User: The target is a bacterial sensor protein.

Target sequence: MNKIEKTGPLSFLVVDDEVSMCKTHKEICGHFFPSSEFAYVFNGSEALEILGQRRFDVLITDFSMRGMDGITLLESISDNHPMMIKIIFLGAELEEKNSKRVKKLGGVKIFQKPDVMSMWRQIRAICGGE

Starting minibinder: KKVEYVVIPAKDKKAAKKFVKKVEKKLKKKLKGYKVKATPYGSEDDSAEPYKPSGKTDVTVNGVTVSFSDFDPSKPYPLFQLQIELEPQ

Every structure and effect on binding here is a computational prediction, not a measurement.

Would a binder with Q81I bind less well than the starting design, our first reference?

Reply: Yes, it is predicted to bind less well. The binder's Q81, on strand 5, hydrogen-bonds to the backbone of the target's V116 and rests against V116 and M117. An isoleucine side chain cannot make that bond, and the variant has no reliable placement on the target.

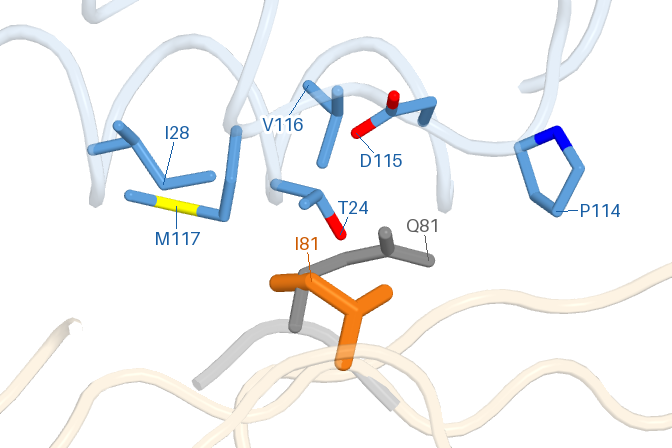
Q81I beside target V116 and M117, with the old side chain gray, the new one orange and target residues blue. Here and below, any dashes link polar atoms that lie close in one sampled model; some don't hold up in repeat predictions, and the text doesn't count them.

User: Is binding gained or reduced with Q81L?

Reply: Reduced, the prediction says, and the placement is again uncertain. Leucine also offers only hydrocarbon, which suggests that nonpolar packing cannot replace the amide's bond to the target backbone.

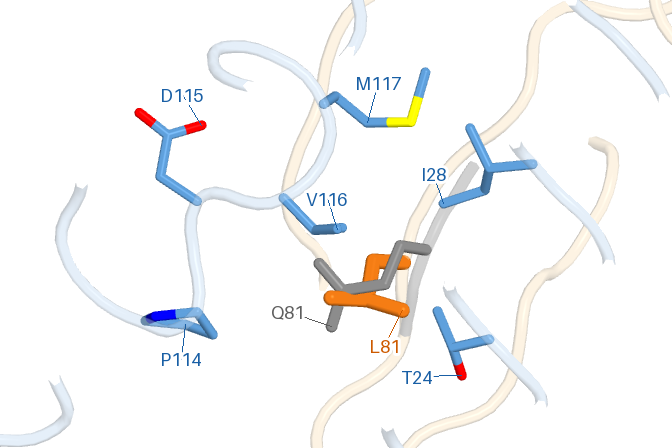
Q81L near target P114, V116 and M117.

User: Would V7E make binding weaker or stronger?

Reply: Much weaker, as modelled. The binder's V7, on strand 1, nestles against target T24, E27 and I28. No dependable pose emerges, but glutamate would plausibly repel E27 and be costly to bury beside I28.

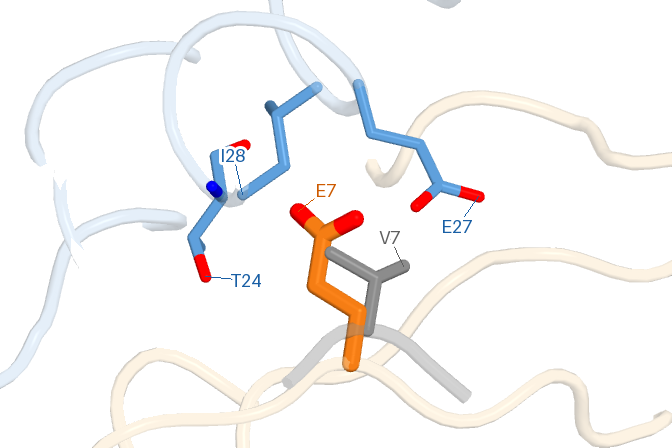
V7E laid onto the earlier pose, with target T24, E27 and I28.

User: Predict the outcome of Q81N on complex formation.

Reply: Complex formation is predicted to be strongly disfavored, with no trustworthy pose. Asparagine keeps the amide but is one carbon shorter, so it may fall short of the target's V116 backbone. Reach seems to matter alongside chemistry.

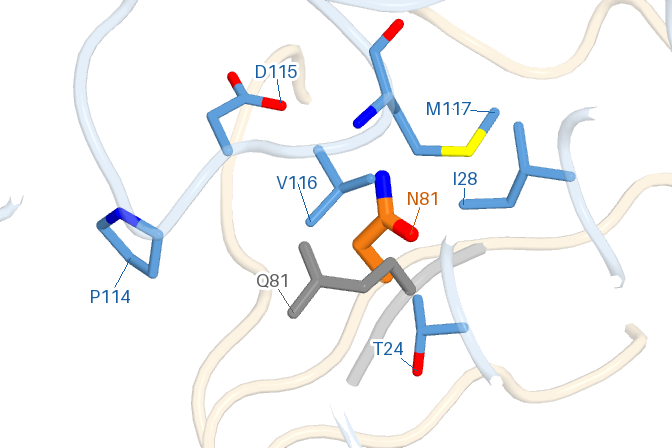
Q81N laid onto the earlier pose, near target V116 and M117.

User: Briefly, what is the expected effect of E49P?

Reply: It is expected to enhance binding, and becomes the reference. The binder's loop residue E49 has no stable contact, whereas proline lies against target H31 and F32 and makes a backbone hydrogen bond to H31. Its ring probably suits these aromatic neighbors and stiffens the loop. Binder S47 also gains a backbone bond to target R124, while binder Y5 trades packing against target S20 for T24.

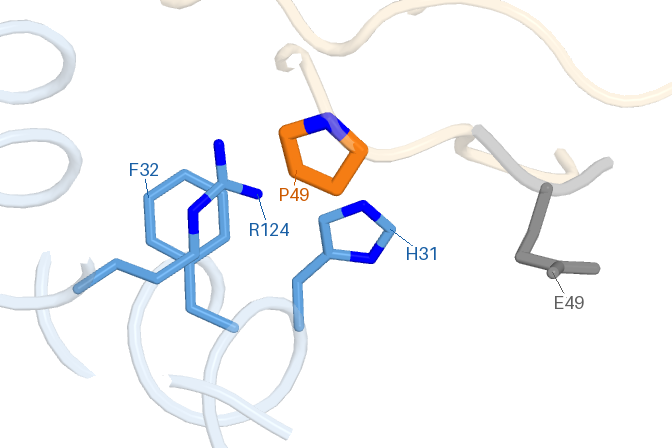
E49P with target H31, F32 and R124, the old binder laid onto the new pose.

User: Would E4K+S43K bind less well than the reference?

Reply: Yes, far less well in the prediction. On strand 1, binder E4 hydrogen-bonds to target S20 near the like-charged E18, while loop residue S43 grazes target R121. The lysines might disrupt that bond and repel R121, but without a reliable pose neither explanation can be checked.

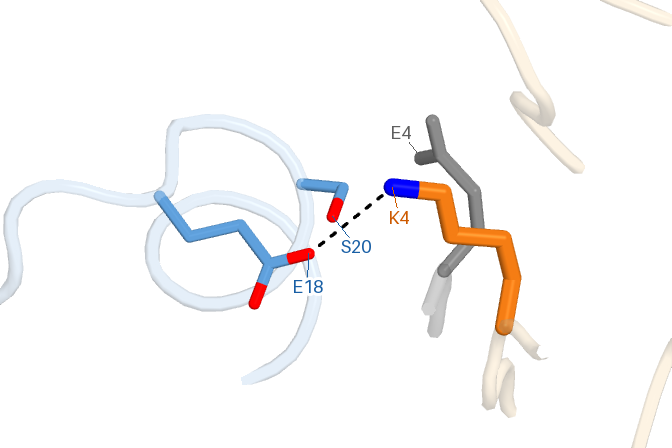
E4K beside target E18 and S20.

User: Is binding gained or reduced with S47N+L79D?

Reply: Predicted binding is sharply reduced. Binder S47 bonds through its backbone to target R124, and binder L79, on strand 5, sits against target I28, H31 and M117. The variant cannot be placed with confidence. A charge in that largely nonpolar patch is the likelier culprit, although this step does not separate the changes.

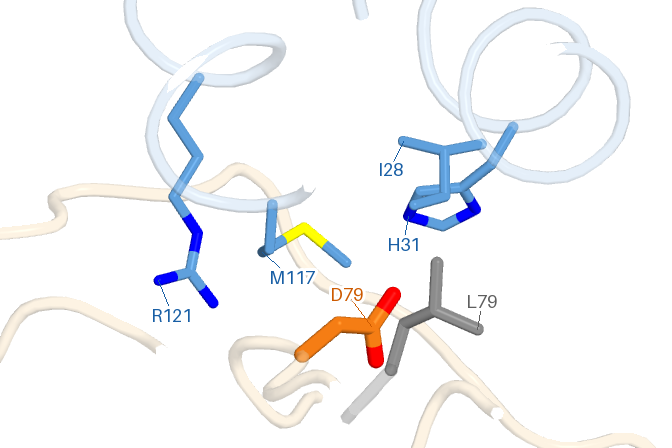
L79D with target I28, H31, M117 and R121.

User: Would Y5F+P50N bind more weakly or more strongly?

Reply: More weakly, by the prediction. Without its hydroxyl, binder residue 5 on strand 1 keeps its backbone bonds to target S20 and T24 but stops packing against T24. Binder loop position 50 only brushes target H31 either way, yet its neighbors S47 and P49 lose their backbone bonds to the target. Removing proline may loosen the loop, though either change could contribute.

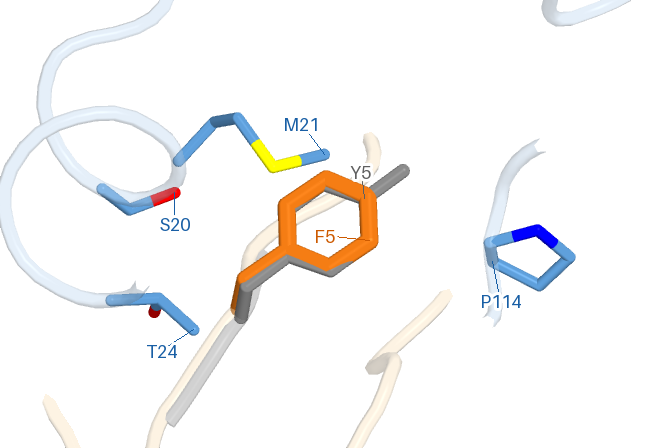
Y5F with target S20, M21, T24 and P114.

User: Predict how V6K affects complex formation.

Reply: It is predicted to be disfavored. Valine and lysine at this strand 1 position both just skim the target's T24, so the contacts do not explain the decline.

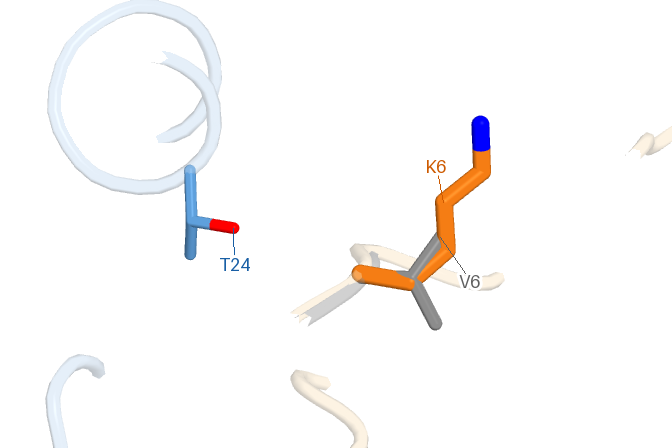
V6K beside target T24.

User: In short, what should G42Y+Y51H do to binding?

Reply: It is expected to diminish binding. In the binder's loops, Y51 gives up a hydrogen bond to target E27 as histidine settles against target H31, and position 42 loses its faint contact with target M117 and R121. The binder shifts, and its S43 and D45 gain bonds to R121, but its Y5 loses the bond to target S20 and packing against M21 and T24, apparently a poor trade.

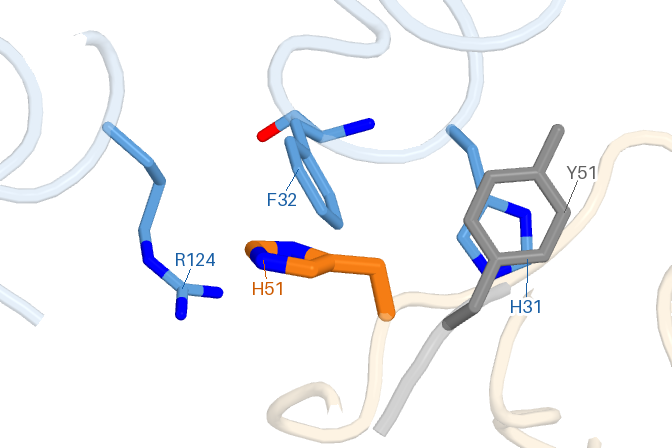
Y51H with target H31, F32 and R124, the old binder laid onto the new pose.

User: Would E4R bind less well than the reference?

Reply: Yes, predicted binding is far poorer. Arginine replaces a like-charge pairing with a salt bridge to target E18, which looks attractive. However, the hydrogen bond from binder position 4 to target S20 disappears, and binder Y5 loses its own S20 bond and its packing against target M21 and T24. The new charge pair seems to come at the expense of the strand's fit.

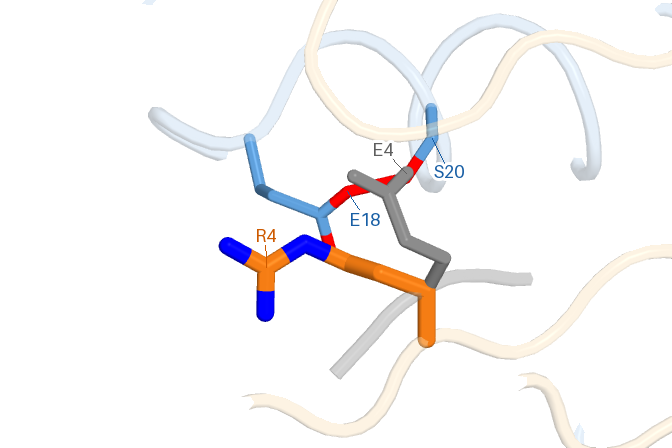
E4R beside target E18 and S20.

User: Is binding gained or reduced with G42N+Q83L?

Reply: Reduced, as computed. On strand 5, binder L83 leans on target P114 as glutamine does, while binder N42 finds no lasting partner. Gains elsewhere include a salt bridge from binder K2 to target E18, but binder Y5 loses its bond to target S20 and packing against T24, and binder Q81 stops packing against target M117. Neither change can be singled out.

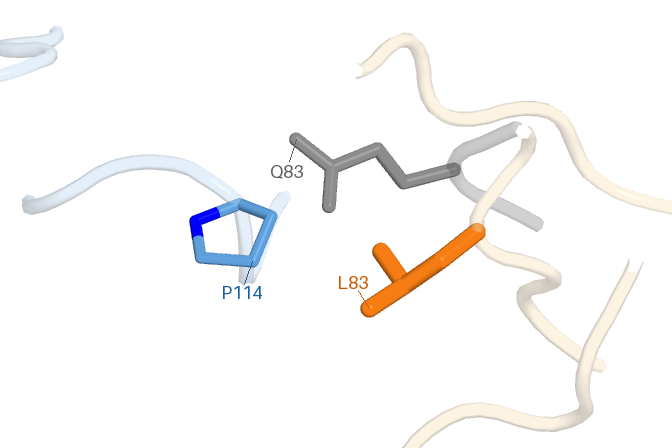
Q83L beside target P114.

User: Would Y41E+P49T make binding weaker or stronger?

Reply: Much weaker, according to the model. Binder Y41, on strand 2, covers target P114 and D115, whereas glutamate hardly reaches P114 and may be repelled by D115. Binder T49 still touches target F32 and adds a bond to R124, but lets go of H31. The pose moves and binder Y5 loses contacts too, so removing both rings may unseat the binder.

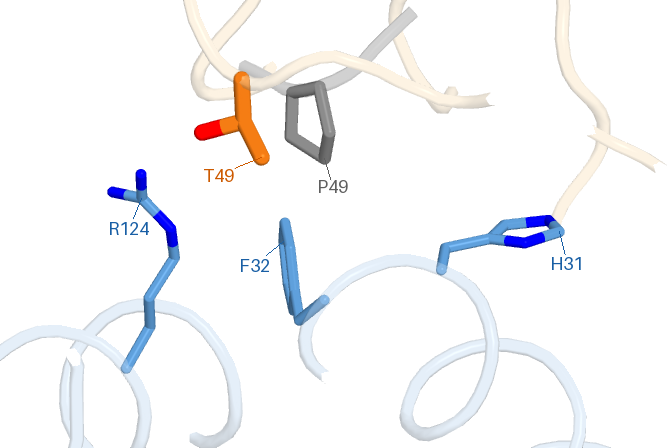
P49T with target H31, F32 and R124.

User: Predict the outcome of S43N+Y51I on complex formation.

Reply: It is predicted to be heavily disfavored. Binder S43 only grazes target R121, while binder Y51 makes a hydrogen bond to target E27 that isoleucine cannot supply. That loss may matter, but the paired changes and an uncertain pose leave the cause open.

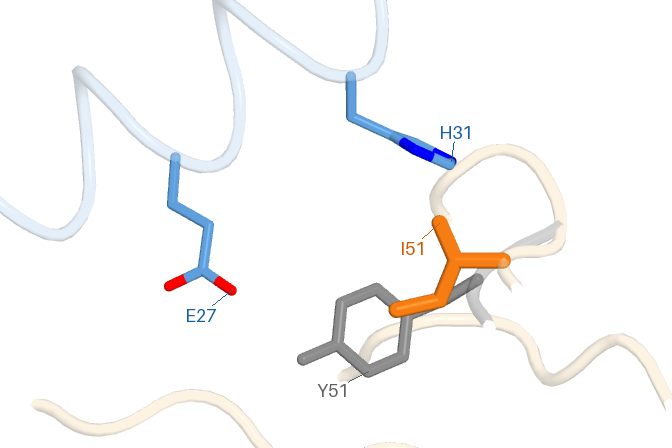
Y51I laid onto the earlier pose, with target E27 and H31.

User: What is the expected effect of Q81K, in brief?

Reply: It is expected to diminish binding greatly. In the reference, binder Q81 bonds to the backbone of target P114 and V116. Lysine has length, but it is charged and cannot both donate and accept hydrogen bonds as an amide does, which may be why no convincing pose appears.

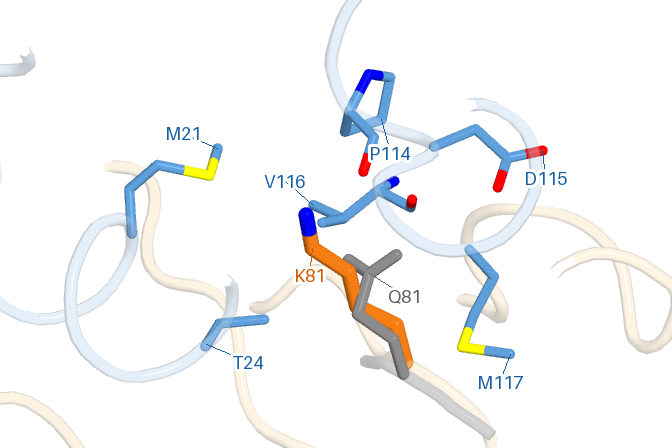
Q81K laid onto the earlier pose, near target P114, V116 and M117.

User: Would Y5F alone bind less well than the reference?

Reply: Yes, it is modelled to bind less well. The backbone bonds to target S20 and T24 survive, but the ring's packing moves from target M21, T24 and P114 to E18, S20 and M21. Binder Q81 also loses packing against target M117. The hydroxyl may therefore help position the ring.

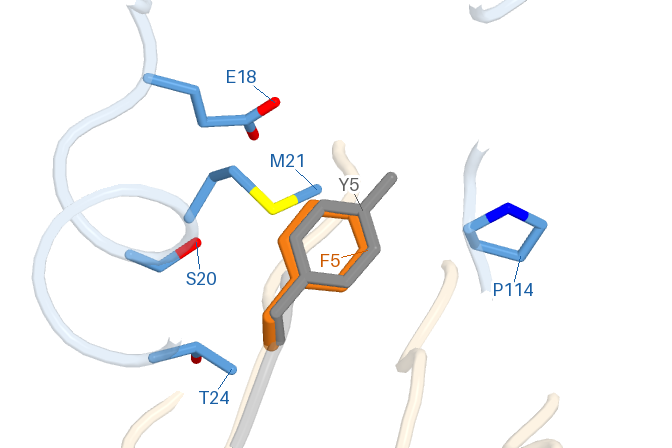
Y5F with target E18, S20, M21, T24 and P114.

User: Is binding gained or reduced with Y41K+Q83K?

Reply: Greatly reduced, in the prediction. Both original binder residues press against target P114, whereas K41 scarcely meets it and K83 has no steady partner. The binder repositions, its T57 and D58 bonding to target E27 while its Y5 loses contacts with target S20, M21 and T24. Flexible, charged side chains seem ill suited to covering that proline.

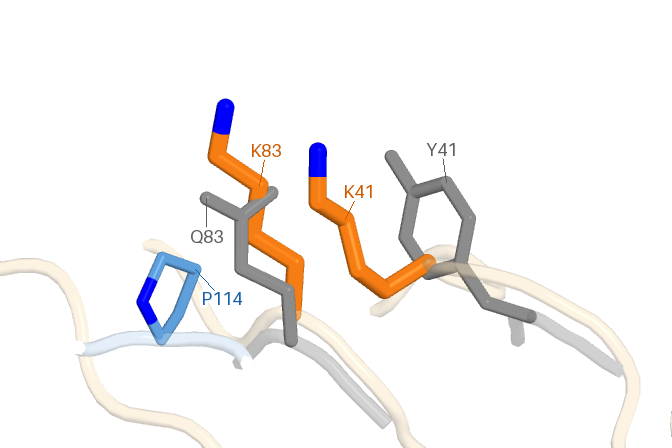
Y41K+Q83K beside target P114, the old binder laid onto the new pose.

User: Would V6M+P78F bind more weakly or more strongly?

Reply: More strongly, the model predicts, so both changes join the reference. Binder position 6 goes from skimming target T24 to making a backbone hydrogen bond with it. Binder position 78, on strand 5, has no stable contact before or after, while nearby Q81 exchanges packing against target M117 for a bond to its backbone. The strands may sit more favorably, but neither change can take sole credit.

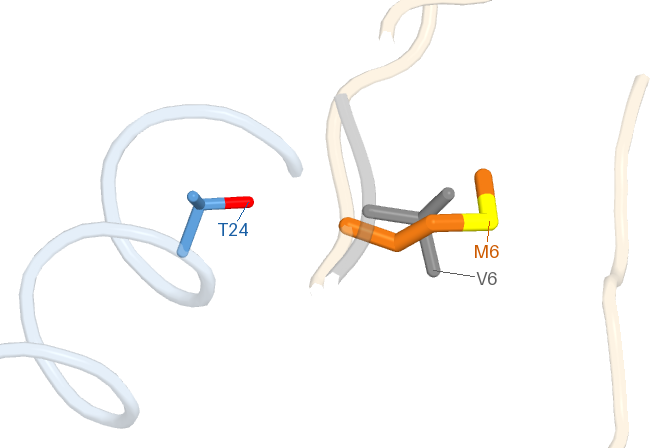
V6M beside target T24.

User: Predict the outcome of V3N+P76D on complex formation.

Reply: Complex formation is predicted to be favored, and this becomes the reference. On strand 1, binder V3 lightly touches target E18 and S20, and asparagine brushes only S20. Binder loop position 76 has no steady contact in either form. The contacts do not account for the gain.

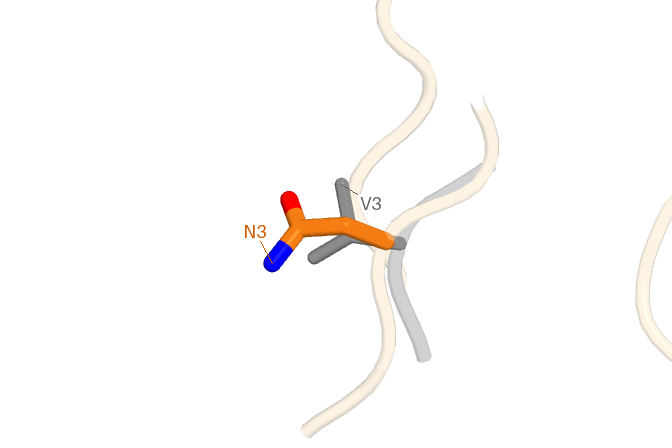
V3N, with no target residue close enough to be drawn.

User: Which design is best overall, and what does this target want from a binder?

Reply: The best carries V3N+V6M+E49P+P76D+P78F. It is predicted to bind far better than the start, with a confidently modelled interface.

Its sequence: KKNEYMVIPAKDKKAAKKFVKKVEKKLKKKLKGYKVKATPYGSEDDSAPPYKPSGKTDVTVNGVTVSFSDFDPSKDYFLFQLQIELEPQ

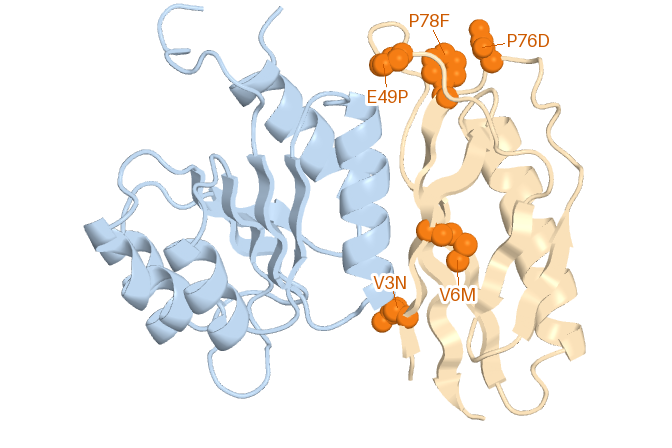
The whole final complex, target pale blue and binder pale orange, with side chains that differ from the start as orange spheres.

The predictions favor a binder whose strand 1 lies along the target's helix, with backbone bonds from Y5 and M6 to target S20 and T24. They prefer tyrosine over phenylalanine at binder position 5, nonpolar valine at 7 beside target I28, and glutamate at 4 despite the nearby target E18.

Around target P114 to M117, they favor the binder's aromatic Y41 and neutral Q83, and especially Q81, whose amide reaches the target backbone and outperforms every substitute tried. Target I28, H31 and F32 suit nonpolar or ring-bearing partners, here binder L79, P49 and Y51, while the binder's polar S43, D45 and S47 meet target R121 and R124. Support for binder positions 41, 43, 47, 51, 79 and 83 comes from paired changes and is less certain, and D45 is untested.

The predictions argue against adding charge at binder positions 7 and 81, and probably at 41, 79 and 83. They also disfavor gaining a salt bridge at the cost of binder Y5's hold on the helix.